Client: My target is a BolA family transcriptional regulator from unclassified Candidatus Melainabacteria: MITLLEIENKINQKLKTIHLEVIDLRGGDHIQVIAVSPDFENKSLIDQHKIIYEILSLEMKSNVIHALTLKTYSPSQWEKVKPGFKKELGHEI

My starting design is a 64-residue minibinder: QPTYYKFWKQIADMFINADLSDEAFRREVQALYDEVREALKTASEEDKEIYNFALDELEILLAA

Backbone model:
Amino acid sequence: MITLLEIENKINQKLKTIHLEVIDLRGGDHIQVIAVSPDFENKSLIDQHKIIYEILSLEMKSNVIHALTLKTYSPSQWEKVKPGFKKELGHEI
Amino acid sequence: QPTYYKFWKQIADMFINADLSDEAFRREVQALYDEVREALKTASEEDKEIYNFALDELEILLAA
Repeated sequence: MITLLEIENKINQKLKTIHLEVIDLRGGDHIQVIAVSPDFENKSLIDQHKIIYEILSLEMKSNVIHALTLKTYSPSQWEKVKPGFKKELGHEI
Repeated sequence: QPTYYKFWKQIADMFINADLSDEAFRREVQALYDEVREALKTASEEDKEIYNFALDELEILLAA
């Protein structure tokens, strides 16, 4: 089993983040990652997701993580979606 | 052992090793997409959301 904090720490060791949320959607093994990073600027969505899968590859291979939902943004992309993102979450703090 | 976990291992490997210029790779992505859609038909209500997320990831590769 891996904790959300351990996942957060693994990501921050390899990726500069200006916003990072790691959410347990179910059972500690269905994980959502929302990552905003300057390292994602000028990268395709495929390349952004690839970075996260590479960071967590051992956890995926070992079935510690059973499902991984990714939302990745460069800072430029995040500014465009941020107002709507908060509205759709509606009640997020 | 839940069936969807093997799909996520395959999805992760596909993103790490993506070669969008390779027709064989694109056929593998399509085949996994079809397999997940088939599995979704008999998935429990609890697991349907997980399968839909897997389809969303595979659609990123298919749309490229």

Where do they meet?

Consultant: The binder's first and third helices cover a helical patch of the target, including Ile46, His49, Tyr53 and Met60, and reach strands carrying Arg26, His30 and Ala67 to Thr69. Nothing here is measured in a lab: both the structures and the effects of mutations are computed predictions. Each design is built on the best so far, the working design, and compared with it.

Client: Binder Tyr5 rests against the target's loop residues Asn63 and His66. Does Y5F make a better binder?

Consultant: No, it is predicted to be no different. Phe5 touches the same two residues, so the hydroxyl seems dispensable here. Tyr5 stays.

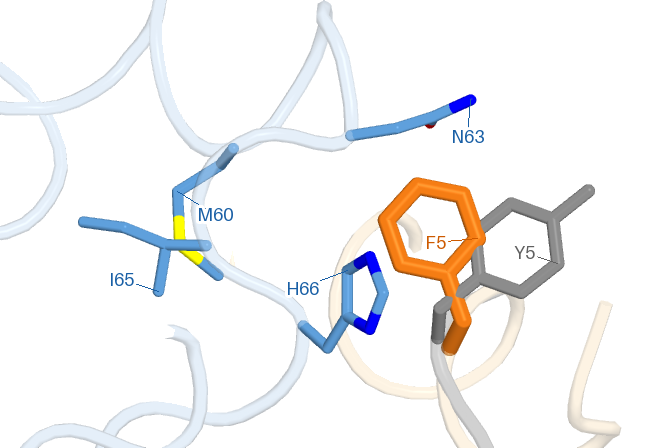
Y5F near target Asn63 and His66, with the old side chain gray, the new one orange and target residues blue. Each close-up shows one of several predicted models, with close polar atoms joined by dashes; a bond that most other predictions lack is treated as absent in the text.

Client: Binder Glu46, in the third helix, forms a salt bridge with target Arg26. Is it fair to say E46F outperforms the working design?

Consultant: No, predicted performance is on par, and Glu46 stays. Phenylalanine loses the salt bridge but keeps the packing and backbone hydrogen bond to Arg26, suggesting that this charge pair is not essential.

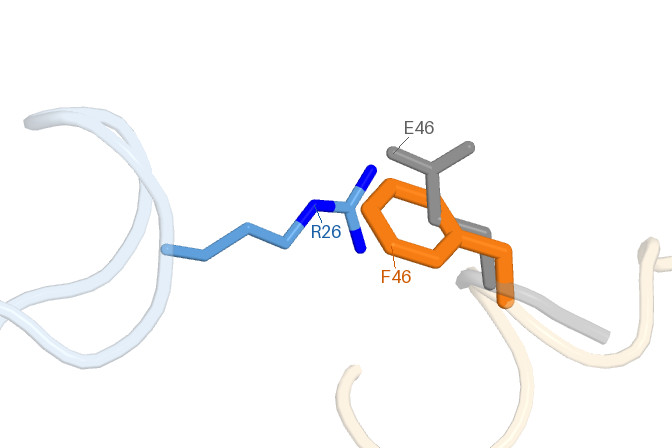
E46F beside target Arg26.

Client: In the first helix, Tyr4 hydrogen-bonds to target Arg26, Trp8 covers target His66 to Leu68, and Phe15 meets target Ile46, His49 and Tyr53. Would Y4W+W8L+F15N compromise the hold?

Consultant: Yes, severely in the prediction, so it is dropped. Trp4 and Leu8 touch only target Ala67, and Asn15 only target Tyr53. Lost packing is a plausible cause, but no single mutation can be blamed.

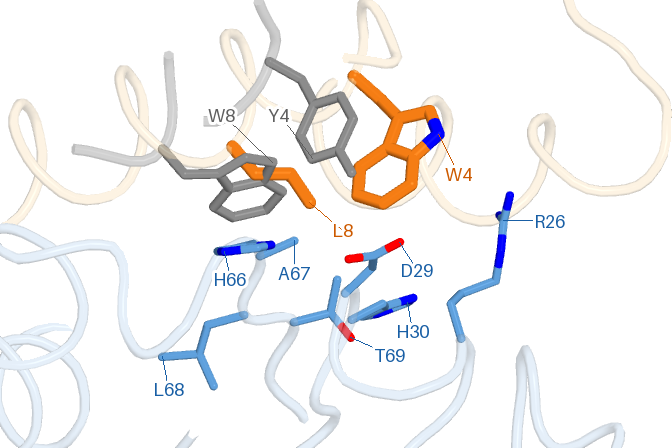
Y4W and W8L near target Arg26, His66, Ala67 and Leu68.

Client: Binder Ile60, late in the third helix, lies against target Leu45 and Ile46. Weaker or stronger with I60R?

Consultant: Much weaker, as modelled. Arginine leaves that nonpolar patch and hydrogen-bonds to target Thr72 and Tyr73, close to the positive charge of target Lys71. Repulsion and lost packing probably outweigh the new bonds. Ile60 stays.

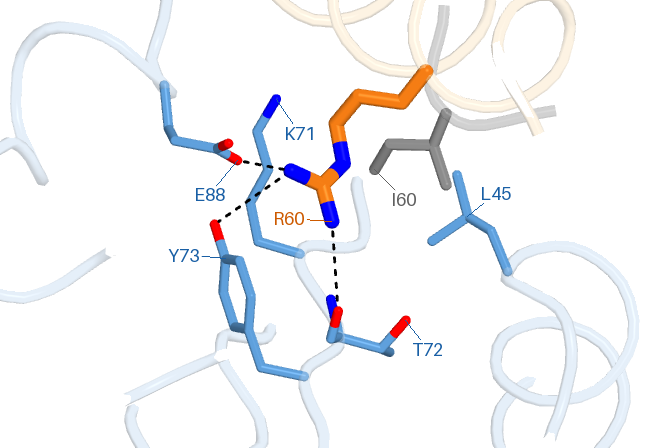
I60R near target Leu45, Lys71, Thr72 and Tyr73, with the old binder laid onto the new pose.

Client: Binder Ile50 leans on target His30. Is the effect of I50V on affinity positive, negative or null?

Consultant: Negative, by prediction. Valine is one carbon smaller and only grazes target Arg26, His30 and Ala67. The third helix apparently needs isoleucine's reach here, and Ile50 stays.

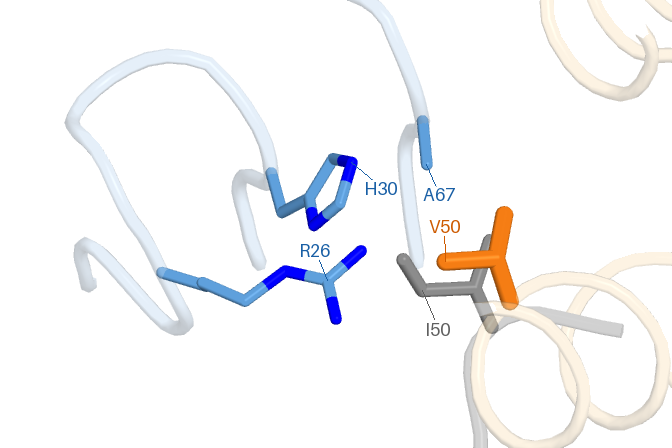
I50V among target Arg26, His30 and Ala67.

Client: Binder Trp8 lies across target His66, Ala67 and Leu68. If W8K goes in, what happens to binding?

Consultant: Predicted binding increases. Lys8 hydrogen-bonds to target Asn63 and the backbone of target Met60, Ile65 and His66. An amine on a flexible chain suits exposed carbonyl oxygens, which may explain the gain. This becomes the working design.

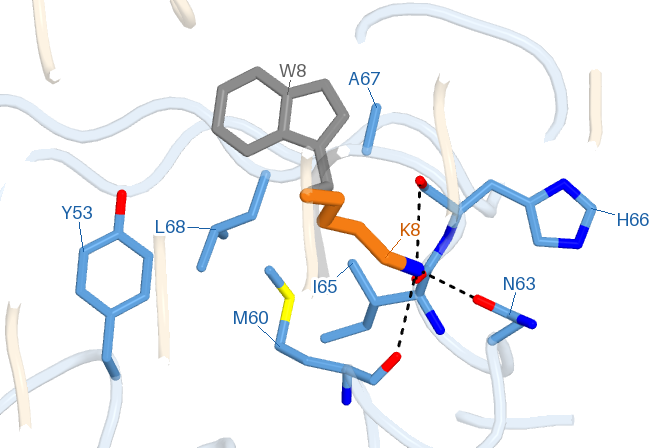
W8K near target Met60, Asn63, Ile65 and His66.

Client: Binder Phe53, in the third helix, now touches target Thr69 and Leu70. Does F53W make a better binder?

Consultant: No, a far worse one is predicted. Trp53 moves onto target Met60, Ala67 and Leu68, bonding to the Leu68 backbone, while binder Lys8 loses its bond to target His66. The larger ring may disturb neighbouring contacts. Phe53 stays.

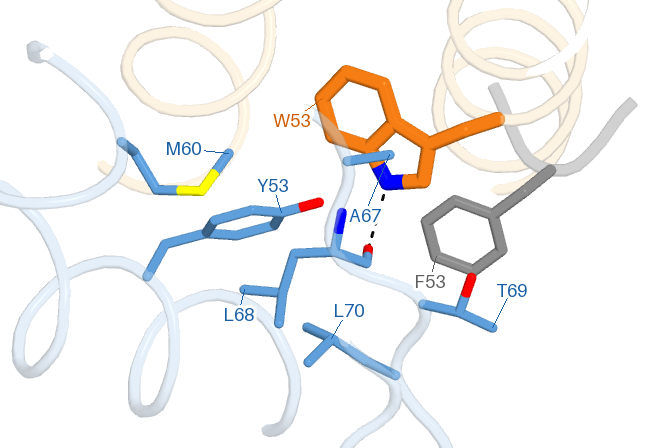
F53W near target Met60 and Ala67 to Leu70.

Client: Binder Ile16 touches target Tyr53 and Glu54, binder Phe53 sits on the strand, and binder Glu57 hydrogen-bonds to target His49 and Tyr53. Does I16Q+F53R+E57N outperform the working design?

Consultant: No, it is predicted to underperform badly and is dropped. The binder cannot be placed reliably on the target, so there are no new contacts to explain the loss or single out a mutation.

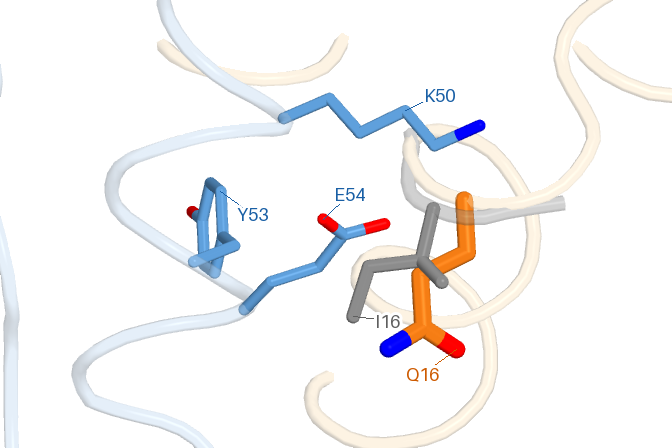
I16Q with target Lys50, Tyr53 and Glu54.

Client: Binder Tyr5 and Lys8 engage the target's Asn63 and His66, and binder Phe53 its Thr69 and Leu70. Would Y5E+K8F+F53D compromise the hold?

Consultant: Unlikely; the modelled hold stays about the same. Glu5 hydrogen-bonds to target His66, Phe8 covers target Ala67 and Leu68, and Asp53 bonds to target His30 and Thr69. These may offset the lost lysine bonds. The working design is unchanged.

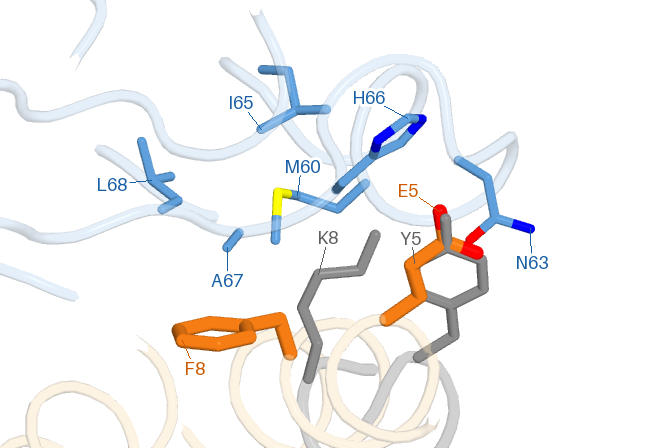
Y5E and K8F near target Asn63, His66, Ala67 and Leu68.

Client: Binder Phe15 nestles among target Ile46, His49 and Tyr53. Weaker or stronger with F15W?

Consultant: Far weaker, in the prediction. Trp15 keeps those partners and adds target Lys50, but binder Tyr5 and Lys8 lose their hydrogen bonds to target His66. Extra bulk may change how the first helix sits. Phe15 stays.

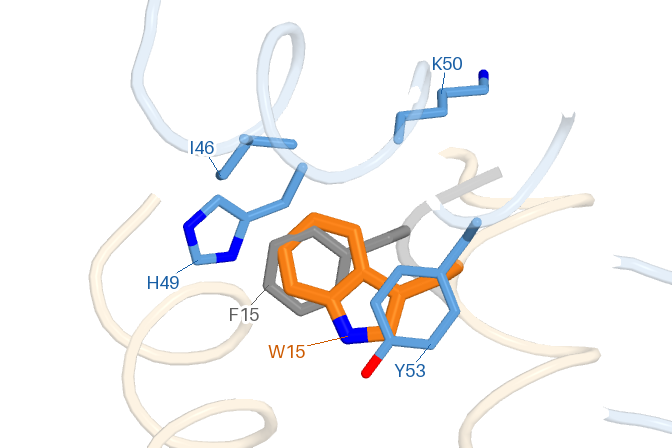
F15W among target Ile46, His49, Lys50 and Tyr53.

Client: Back to binder Phe53, on target Thr69 and Leu70. Is the effect of F53D alone positive, negative or null?

Consultant: Null, as computed, so it isn't adopted. Asp53 touches and hydrogen-bonds to target Thr69. A small polar group apparently serves as well as a ring beside that threonine.

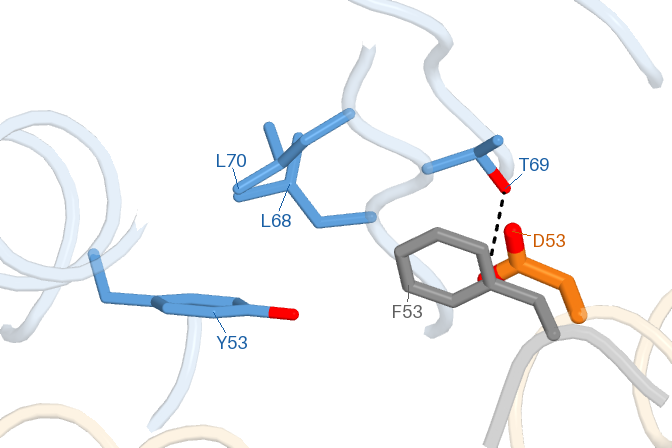
F53D near target Thr69 and Leu70.

Client: Suppose F15Y replaces the ring facing target Ile46, His49 and Tyr53. What happens to binding?

Consultant: Predicted binding stays put. Tyr15 keeps all three partners, so the site seems to accept an added hydroxyl more readily than tryptophan's second ring. The working design keeps Phe15.

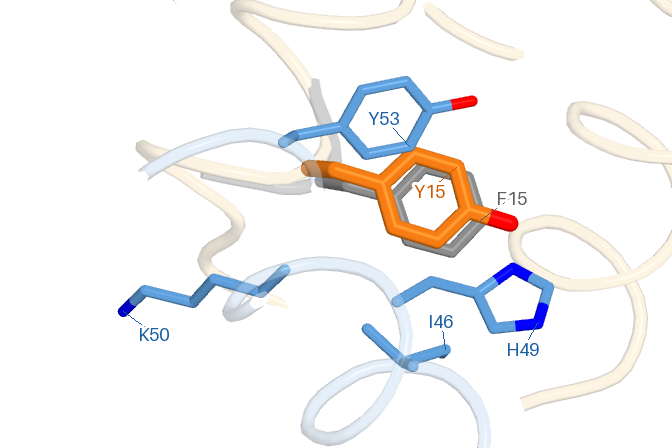
F15Y among target Ile46, His49 and Tyr53.

Client: Binder Glu57 hydrogen-bonds to target His49 and Tyr53. Does E57H make a better binder?

Consultant: No, a much worse one is expected, with no dependable model of the complex. Histidine probably cannot replace a carboxylate that accepts hydrogen bonds from both residues. Glu57 stays.

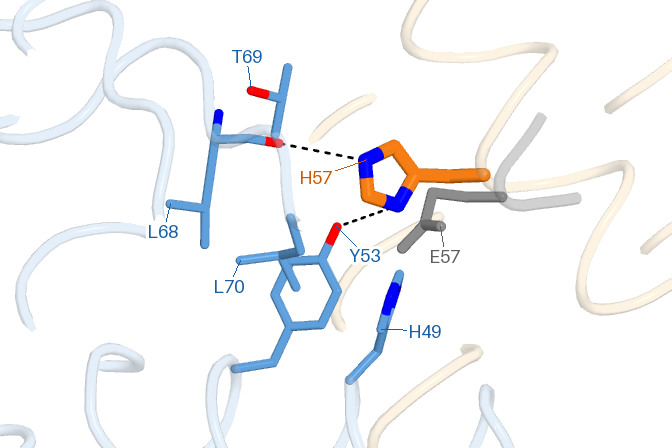
E57H with target His49, Tyr53 and Thr69.

Client: Binder Lys8 bonds to the target's loop, binder Ala12 touches its Tyr53, and binder Glu57 bridges its His49 and Tyr53. Is it fair to say K8Q+A12I+E57Y outperforms the working design?

Consultant: No, its predicted performance is far lower, and it is dropped. The binder shifts: Gln8 touches only target Ala67, Ile12 reaches target Met60, and Tyr57 bonds to target His49 but not Tyr53. Losing Glu57 is a plausible cause, though this design doesn't isolate it.

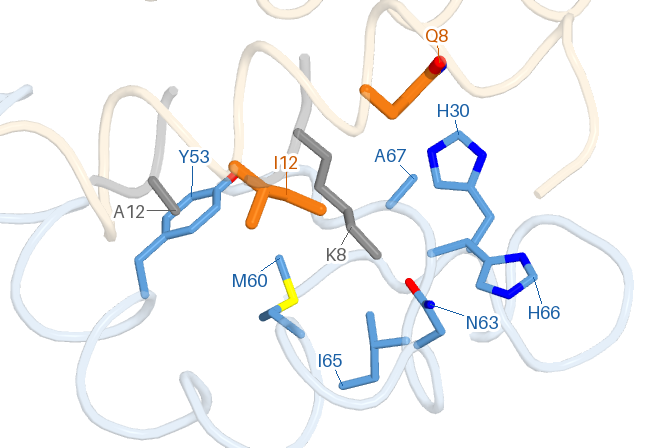
K8Q and A12I near target Tyr53, Met60, His66 and Ala67.

Client: Binder Ala12 faces target Tyr53 from within the first helix. Would A12P compromise the hold?

Consultant: Yes, the predicted hold is much looser. Pro12 still touches Tyr53, but binder Tyr5 loses target His66, and binder Lys9 loses target Lys61. Proline lacks the backbone hydrogen that a helix uses for bonding, so distortion is likely. Ala12 stays.

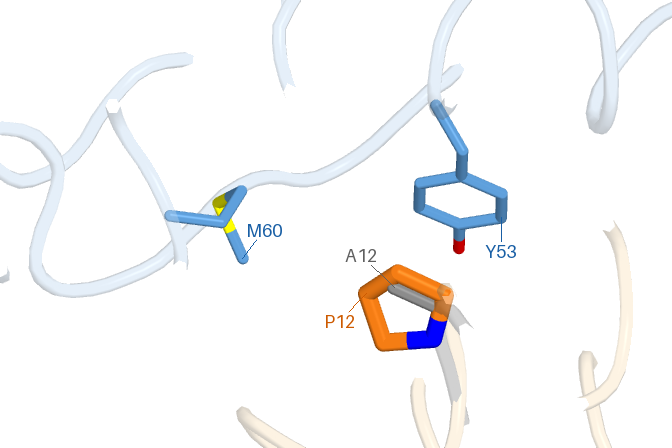
A12P beside target Tyr53 and Met60.

Client: Binder Tyr5 meets target Asn63 and His66, while binder Ala12 and Glu57 share target Tyr53. Weaker or stronger with Y5T+A12M+E57L?

Consultant: Much weaker, by prediction, so it is dropped. In a shifted pose, Thr5 bonds to target Asn63, Met12 touches target Tyr53 and Met60, and Leu57 rests on Tyr53 without either of glutamate's hydrogen bonds. Those bonds may again matter, but the three effects can't be separated.

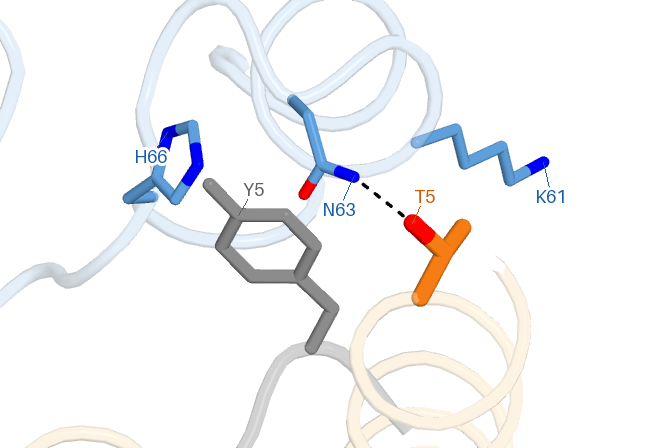
Y5T near target Lys61, Asn63 and His66.

Client: Binder Ala12 touches target Tyr53, binder Phe53 meets target Thr69 and Leu70, and binder Asp56 has no consistent partner. With A12M+F53D+D56G, what happens to binding?

Consultant: Predicted binding increases, and this becomes the working design. Met12 spreads across target Tyr53, Ser57, Met60 and Lys61, Asp53 touches target Thr69, and Gly56 makes no lasting contact. Since F53D alone is neutral, methionine's broader packing is a plausible reason, but Gly56 or the combination could contribute.

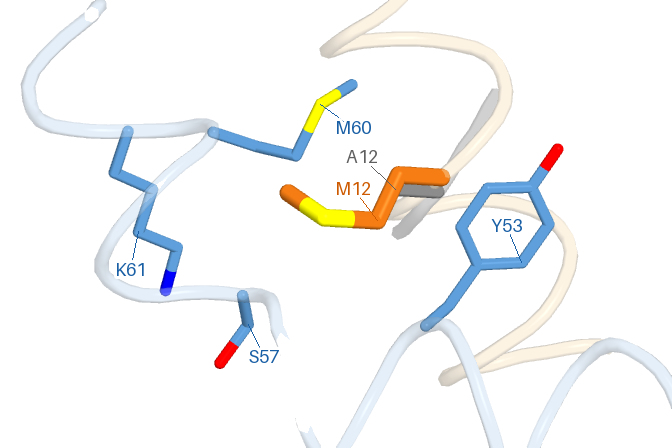
A12M among target Tyr53, Ser57, Met60 and Lys61.

Client: Which design is best overall?

Consultant: That one, carrying W8K+A12M+F53D+D56G. It is predicted to bind far better than the start, with a confidently modelled interface: QPTYYKFKKQIMDMFINADLSDEAFRREVQALYDEVREALKTASEEDKEIYNDALGELEILLAA

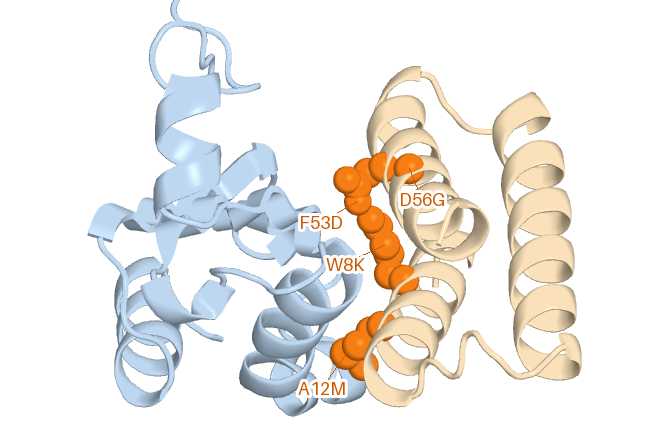
The whole final complex, target pale blue and binder pale orange, with side chains that differ from the start as orange spheres.

Client: So what does this target want from a binder?

Consultant: The predictions favor nonpolar packing on its helical patch, around a polar anchor. That anchor is binder Glu57, bonding to target His49 and Tyr53; every design replacing it fares far worse, though only E57H tests it alone. For packing, they favor phenylalanine or tyrosine at binder position 15, Ile60 against target Leu45 and Ile46, and Ile50 reaching target His30 on the strands. Binder Met12 fits the best design, but doesn't rescue the one carrying Thr5 and Leu57.

At binder position 8, lysine is favored over tryptophan. Its loop hydrogen bonds are absent from the final model, where it touches only target Ala67, so they shouldn't be treated as essential. There is some latitude at binder positions 5 and 46, and position 53 takes phenylalanine or aspartate.

In the binder, the predictions argue against tryptophan at 15 or 53, proline at 12, a shorter side chain at 50, and arginine at 60, close to the target's Lys71.